Biochemist: The target is a Bacteroidota protein containing a bacterial bifunctional deaminase-reductase C-terminal domain, and the binder is a 78-residue minibinder.

The target sequence is: MSRTVTLYIAMSLDGYIATEDDNLDFLSQVERPGEDYGHSDFLKNIDTVIWGRRTFDIVLGFGKGVPYADKAVYVISKSRTGTEAHARYHADVVALIRQLKQQPGKGIYCDGGGQIVLELLRHRLIDRIIVSVIPQLLGSGIRLFREGAPEQEIAFKQSITYPTGLVQLWYDVKHA

The starting binder is: SILADQLAEFRREFRRRAKKIIREARRMGGDEALKARLKEEQRELWIGFRIFRPFYEEAGESTDEFYRLNREIVSLLA

This is the structural model for those sequences.
């Protein structure tokens, strides 16, 4: 049984995940106490998390390691090796995902940036896309979906609207 | 529990860093280099909170302090 690889991420209406200087301030307009847009429930079905190095370094700066004690955590880095604070470094996200999909387990959560997304799409390794659309046009920045991946059909699963103006879209990627 | 310890430590460190940013922002004047540095520190702090937030929500612990401190920082650095 193949494990589901899910891209779970927010973007502006015009498709950016950050400004050119890696600024995420546009997310703040939809953030409010007590509302996590289903993120906690999503995590219940995940046993493996894949991060970029910047995300991991930010977490390490806050103390005793990652908050995913019940999950495997991989950090994508070409320069670091071994294990640190419950996380394992891995240089090749494609090889890692292929290895994980050959094993039994629960879902795999990818929280990578646009380059990781492009690499996984090129190899047809994303199974589900959950995208939260923020009601803002950024006009420029780092794209969630960069050019260079093959055309891939997706199937609609659901949409959820929120009073903040956030719209969450769920698609399955067809691998026929 | 290990998670409870991690949440307590994260809140403590968040508070420490937020208060430091607030103090520096109040005295930065027209120092644009310092303002830019404080904006970057605020962004990293909030990324950290986004990662930990689901666990506060699951534990039923208040997140109001994080939002209050962040609003103050954003206002000072506007």
């Amino acid at each position: 049984m193949s494990r589901t690889v899910t891209l779970y991420i927010a973007m502006s209406l015009d498709g950016y995940i950050a400004t050119e200087d890696d600024n995420l301030d546009f997310l703040s307009q939809v953030e409010r106490p007590g509302e996590d847009y289903g993120h906690s429930d999503f995590l219940k079905n995940i046993d493996t998390v894949i991060w970029g190095r910047r995300t991991f370094d930010i977490v390490l700066g806050f103390g005793k390691g990652v908050p995913y004690a019940d999950k495997a955590v991989y950090v994508i880095s070409k320069s670091r090796t071994g294990t640190e604070a419950h996380a394992r470094y891995h240089a090749d996200v494609v090889a890692l995902i292929r290895q994980l999909k050959q094993q039994p387990g629960k879902g795999i959560y990818c929280d990578g940036g646009g380059q990781i997304v492009l690499e996984l799409l090129r190899h047809r390794l994303i199974d589900r896309i959950i995208v939260s659309v923020i009601p803002q046009l950024l006009g420029s920045g780092i794209r969630l979906f960069r050019e260079g991946a093959p055309e891939q059909e997706i199937a609609f699963k659901q949409s959820i609207t929120y009073p903040t103006g956030l719209v969450q879209l769920w698609y399955d990627v067809k691998h026929a | 529990s290990i998670l409870a310890d991690q949440l307590a430590e994260f809140r403590r460190e968040f508070r420490r860093r937020a208060k430091k940013i607030i103090r520096e922002a109040r005295r930065m004047g027209g120092d644009e280099a310092l303002k830019a540095r404080l904006k970057e520190e605020q962004r990293e702090l909030w990324i950290g909170f986004r990662i930990f937030r689901p666990f506060y929500e699951e534990a039923g612990e208040s997140t109001d302090e994080f939002y209050r401190l962040n609003r103050e920082i954003v206002s000072l650095l506007a």

What is the site like?

Structural biologist: It consists mostly of helices and loops, mixing hydrophobic side chains with many acidic ones. All structures and binding effects here are computed, not measured.

Biochemist: The first trial makes the binder swaps R17Y/R50V. What do those arginines touch?

Structural biologist: Arg17, on helix 1, hydrogen-bonds to the target's Gly61 backbone and rests on Phe62. Arg50, on helix 2, bonds to the target's Leu24 backbone, touches Leu27 and forms a salt bridge with Glu31. The pair is expected to hurt badly. No reliable pose emerges, perhaps because polar anchors are lost.

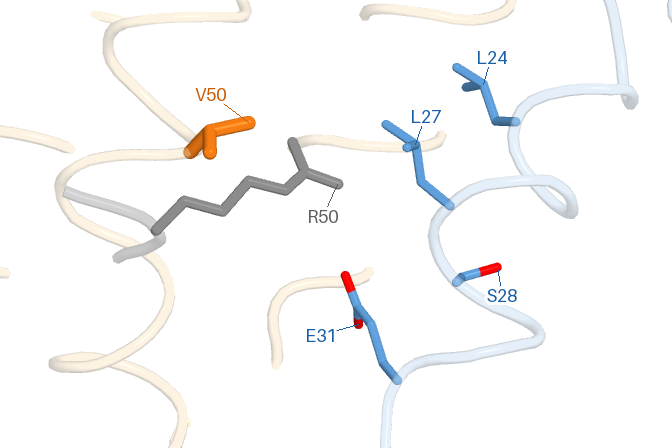
R50V beside target Leu24, Leu27 and Glu31, with the old side chain gray, the new orange and target residues blue. These views use one predicted model apiece and draw its polar contacts as dashes; the text follows the consensus of the predictions, so the two can differ.

Biochemist: What about E9Q/E57L?

Structural biologist: Glu9 touches target Gly63 and Lys64, bonding to the latter's backbone, while Glu57 meets target Gly34. These swaps are expected to help, and both carry forward. Gln9 bonds to the target's Phe62 backbone, and Leu57 adds target Asp36. Removing negative charge near an acidic loop may contribute.

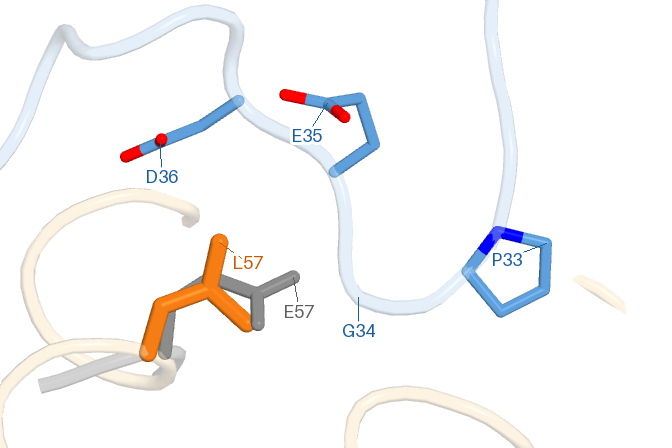
E57L beside target Gly34 and Asp36.

Biochemist: And R53E/L57N, made from that design?

Structural biologist: Arg53 forms a salt bridge with target Glu31, and Leu57 lies against target Gly34 and Asp36. This trial is expected to hurt. Asn57 hydrogen-bonds to Asp36, but Glu53 loses the bridge and probably faces repulsion from the acidic loop.

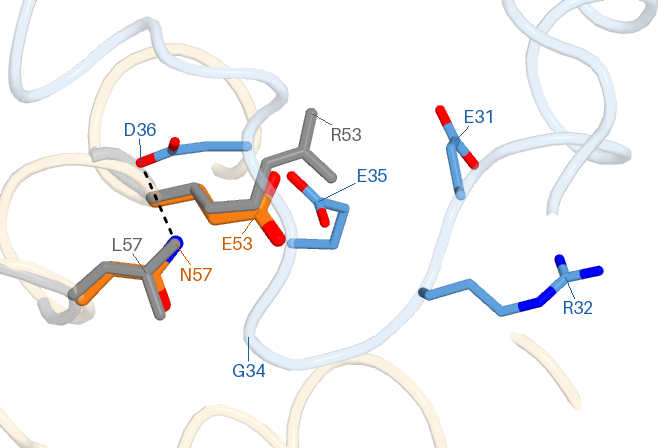
R53E/L57N near target Glu31, Gly34 and Asp36.

Biochemist: What does G48A do?

Structural biologist: Gly48 only grazes target Ile58 and Phe62. Alanine is expected to make little difference, so glycine stays. The methyl meets Phe62, but binder Gln9 loses its backbone bond there, possibly offsetting the gain.

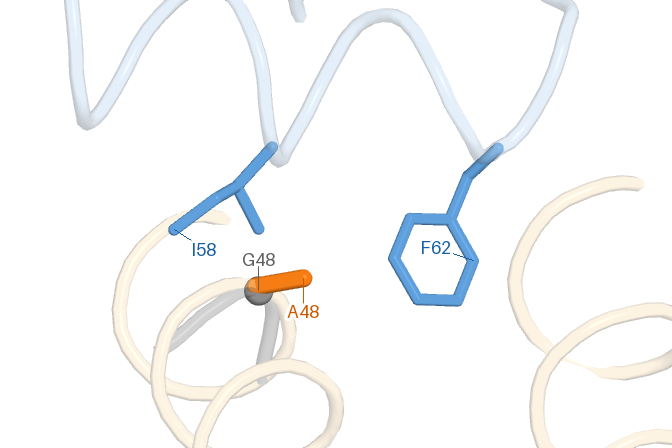
G48A beside target Ile58 and Phe62.

Biochemist: And E13Q?

Structural biologist: Glu13 leans on target Phe62. Predicted binding hardly changes, and the swap is left out. Glutamine keeps the contact, suggesting that the charge matters little.

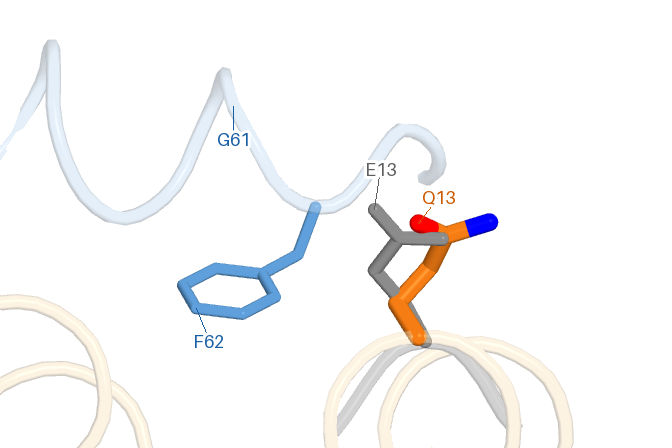
E13Q beside target Gly61 and Phe62.

Biochemist: How does L3W/R43S fare?

Structural biologist: Leu3 brushes target Pro67, while Arg43 touches target Asn23 and pairs with Asp25. Together the swaps are expected to hurt. Trp3 spreads across target Pro67 through Asp70, but Ser43 hardly reaches the target. The lost salt bridge may outweigh the added packing.

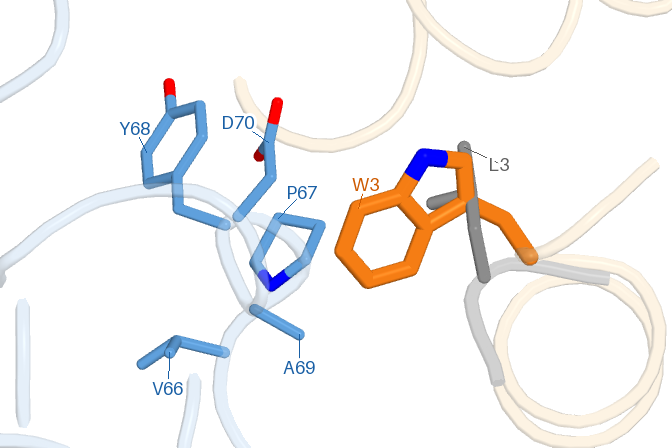
L3W beside target Pro67, Tyr68, Ala69 and Asp70.

Biochemist: What about I47M/I51V?

Structural biologist: Ile47 sits against target Leu24 and Ile58, and Ile51 against target Trp51, Thr55, Val59 and Pro67. The combination is expected to help and becomes the best design so far. Met47 keeps both partners, Val51 gives up Thr55, and binder Arg50 gains a bond to the Leu24 backbone. A flexible chain beside a smaller one may seat helix 2 better, though neither swap is tested alone.

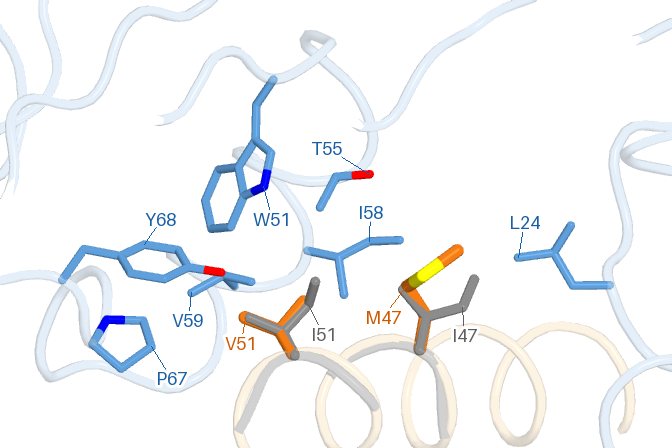
I47M/I51V among target Leu24, Trp51, Ile58, Val59 and Pro67.

Biochemist: And R53M/F55V?

Structural biologist: Arg53 pairs with target Glu31, and Phe55 covers target Leu43, Pro67 and Tyr68. Replacing them is expected to hurt. Met53 touches target Asp36 instead, and Val55 reaches only Pro67. Either the missing charge or the reduced hydrophobic cover could be responsible.

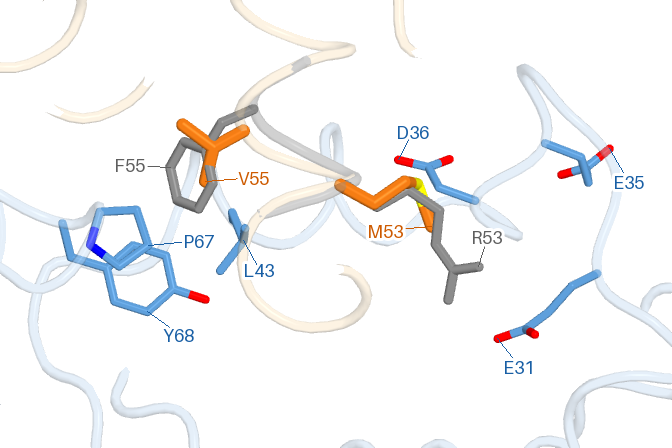
R53M/F55V near target Glu31, Asp36, Leu43, Pro67 and Tyr68.

Biochemist: What happens with Q9Y?

Structural biologist: Gln9 now rests on target Lys64. The expected effect is neutral, so glutamine remains. Tyr9 adds target Gly63 and a bond to the Phe62 backbone, but binder Gln6 and Trp46 lose packing, which may cancel the benefit.

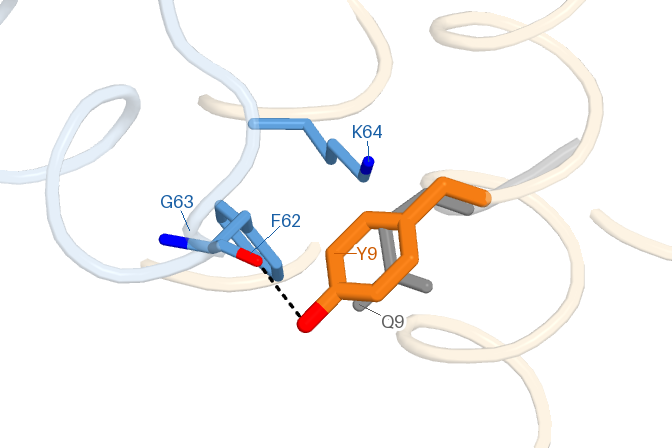
Q9Y beside target Phe62, Gly63 and Lys64.

Biochemist: And R17W/R43L?

Structural biologist: Arg17 holds target Gly61 and Phe62, and Arg43 holds target Asn23 and Asp25. This pair is expected to hurt greatly. The pose shifts, with Trp17 on Phe62 and Leu43 on target Asp22. Packing apparently cannot replace the arginines' hydrogen bond and salt bridge.

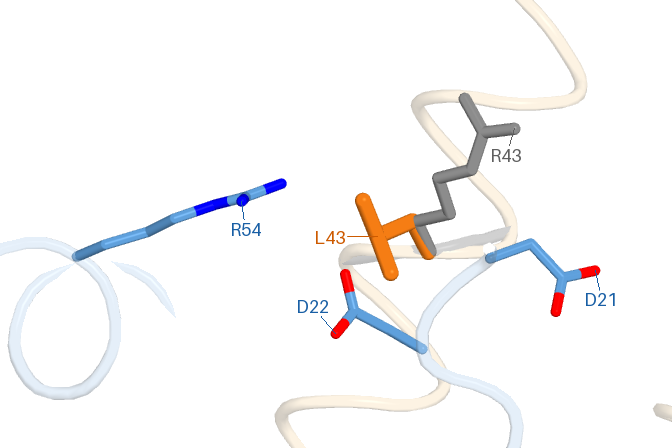
R43L near target Asp21, Asp22 and Arg54, with the old binder laid onto the new pose.

Biochemist: What about F52Y?

Structural biologist: Phe52 contacts target Val59 and Pro67. Tyrosine is expected neither to help nor to hurt, and is not kept. It retains only Pro67, so an aromatic ring there may be enough.

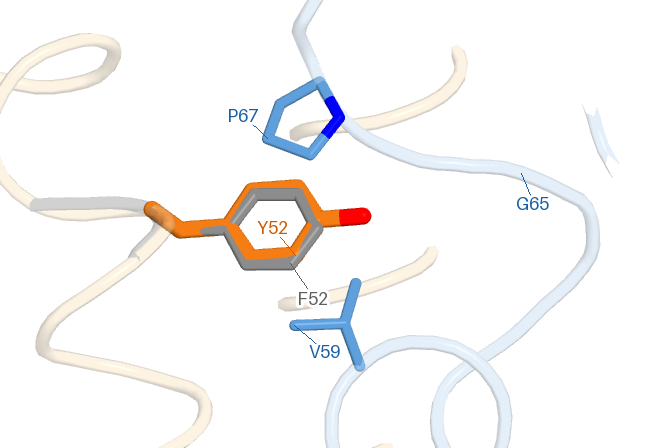
F52Y beside target Val59 and Pro67.

Biochemist: And R17Y/F52D?

Structural biologist: Arg17 engages target Gly61 and Phe62, while Phe52 covers target Val59 and Pro67. These swaps are expected to hurt severely. The binder adopts a different pose, where neither new residue makes a lasting contact. Placing a charge against a hydrophobic patch is probably costly, as may be losing the arginine.

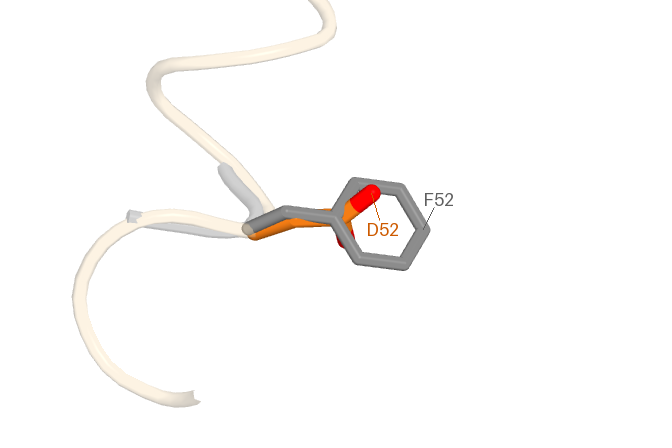
F52D, with the old binder laid onto the new pose and no target residue close enough to draw.

Biochemist: How about R17Q/W46H?

Structural biologist: Arg17 has those same partners, and Trp46 both touches and hydrogen-bonds to target Glu31. The trial is expected to hurt. Gln17 only skims Gly61 and Phe62, while His46 keeps the bond without the packing. Either loss might matter.

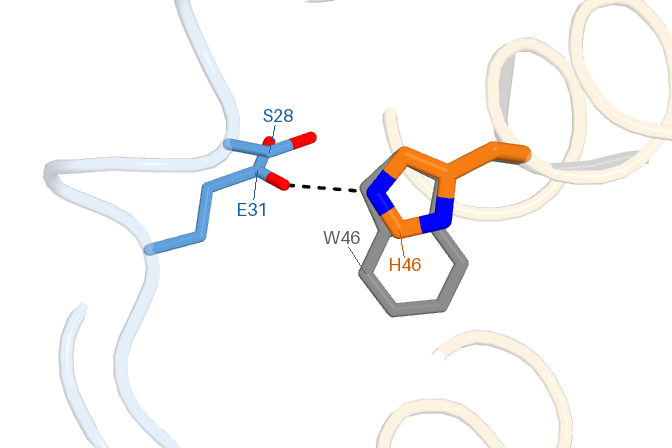
W46H beside target Ser28 and Glu31.

Biochemist: What does W46H do alone?

Structural biologist: Trp46 starts against target Glu31 as before. Even alone, the swap is expected to hurt. His46 keeps both bond and packing here, so the contacts do not explain the result.

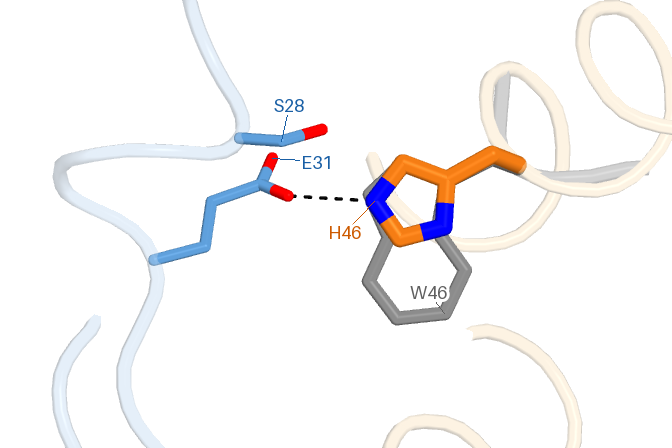
The single swap W46H near target Ser28 and Glu31.

Biochemist: And E58A?

Structural biologist: Binder Glu58 forms a salt bridge with target Lys44 but also lies near target Asp41. Alanine is expected to help, and it joins the best design so far. Ala58 touches target Asp36, the pose shifts, and binder Arg43 trades target Asp25 for Asp21. Relief from charge repulsion plausibly outweighs the lost bridge.

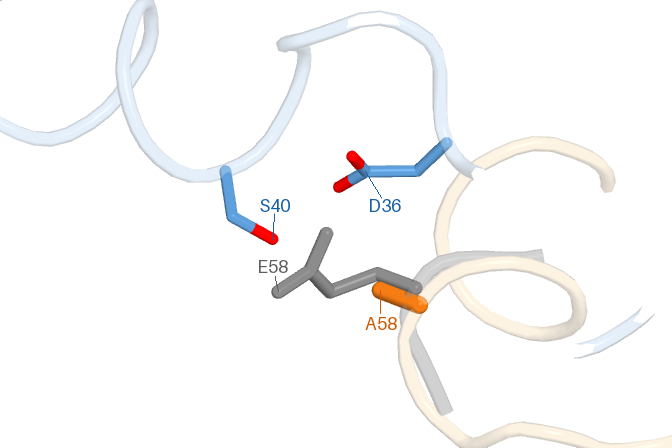
E58A near target Asp36 and Ser40, with the old binder laid onto the new pose.

Biochemist: What about R17G?

Structural biologist: Arg17 still bonds to the target's Gly61 backbone and lies on Phe62. Removing its side chain is expected to hurt. Gly17 makes no stable contact, and binder Arg43 and Trp46 lose some packing, suggesting that Arg17 steadies the wider interface.

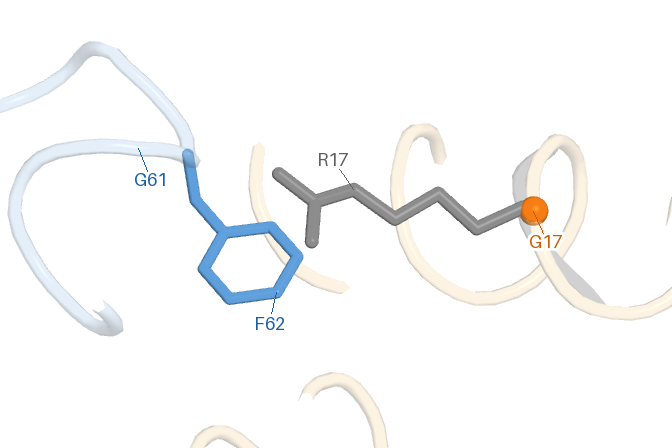
R17G beside target Gly61 and Phe62.

Biochemist: And F10I/R71N?

Structural biologist: Phe10 touches target Phe62. Arg71, on helix 3, pairs with target Asp25 and hydrogen-bonds to Ser28. Changing both is expected to hurt a great deal. Ile10 still meets Phe62, but Asn71 scarcely reaches Asp25. The lost polar contacts are a likely cause, though the missing ring may contribute.

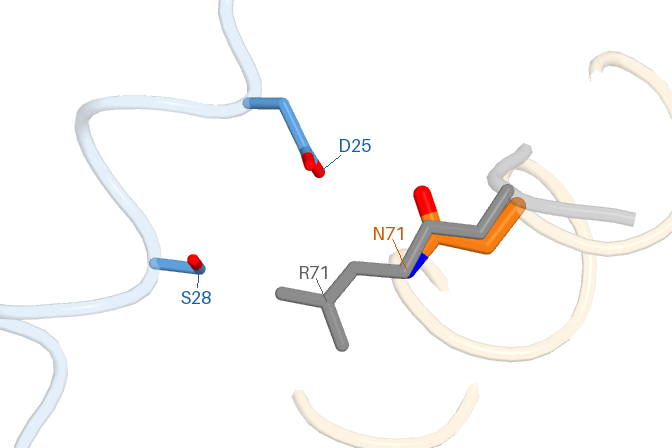
R71N beside target Asp25 and Ser28.

Biochemist: What does R26K do?

Structural biologist: Arg26, on helix 1, has no persistent target contact. No real change in binding is expected, so arginine stays. Lysine makes no lasting contact either, which probably explains the tolerance.

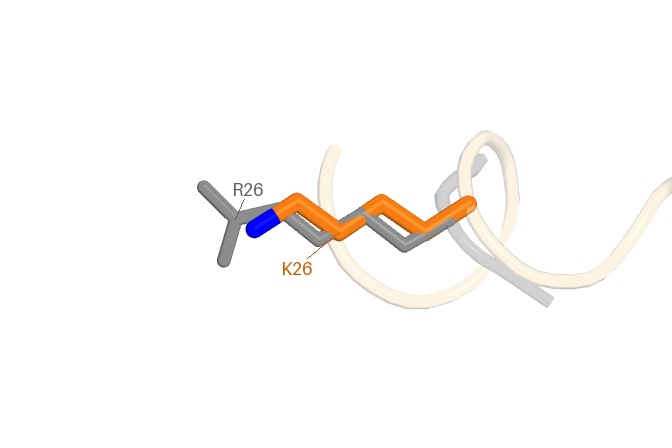
R26K, with no target residue close enough to draw.

Biochemist: Which design is best overall?

Structural biologist: The one carrying E9Q/I47M/I51V/E57L/E58A, which is predicted to bind far better than the start.

Its sequence is: SILADQLAQFRREFRRRAKKIIREARRMGGDEALKARLKEEQRELWMGFRVFRPFYLAAGESTDEFYRLNREIVSLLA

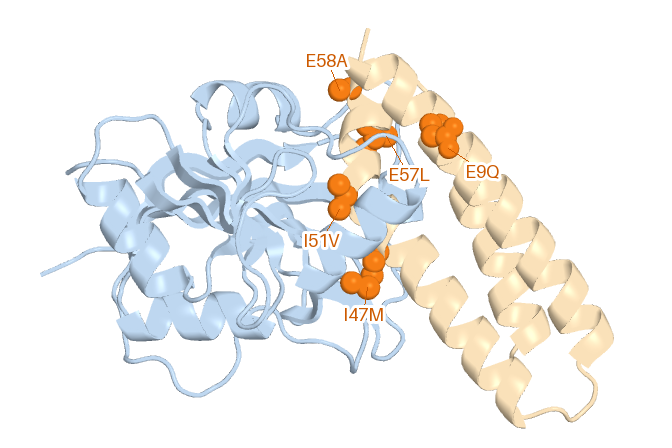
The whole final complex, with the target pale blue, the binder pale orange and side chains that differ from the start as orange spheres.

Biochemist: So what does this target want from a binder?

Structural biologist: The predictions favor a hydrophobic face on helix 2, with Met47, Val51 and aromatic rings at 52 and 55 covering the target's Trp51, Ile58, Val59, Pro67 and Tyr68. Binder Phe10 rests on target Phe62, and tryptophan is preferred to histidine at binder position 46.

Around that core they favor arginines: Arg17 at the target's Gly61 backbone, and Arg43, Arg50, Arg53 and Arg71 opposite target Asp21, Asp111, Glu31 and Asp25, respectively. Of these, only Arg17 is tested alone. Near the target's Asp36, they favor leucine and alanine at binder positions 57 and 58 over glutamates. They argue against replacing the interface arginines, shrinking the aromatic side chains, or putting acidic residues against the hydrophobic patch or the acidic loop.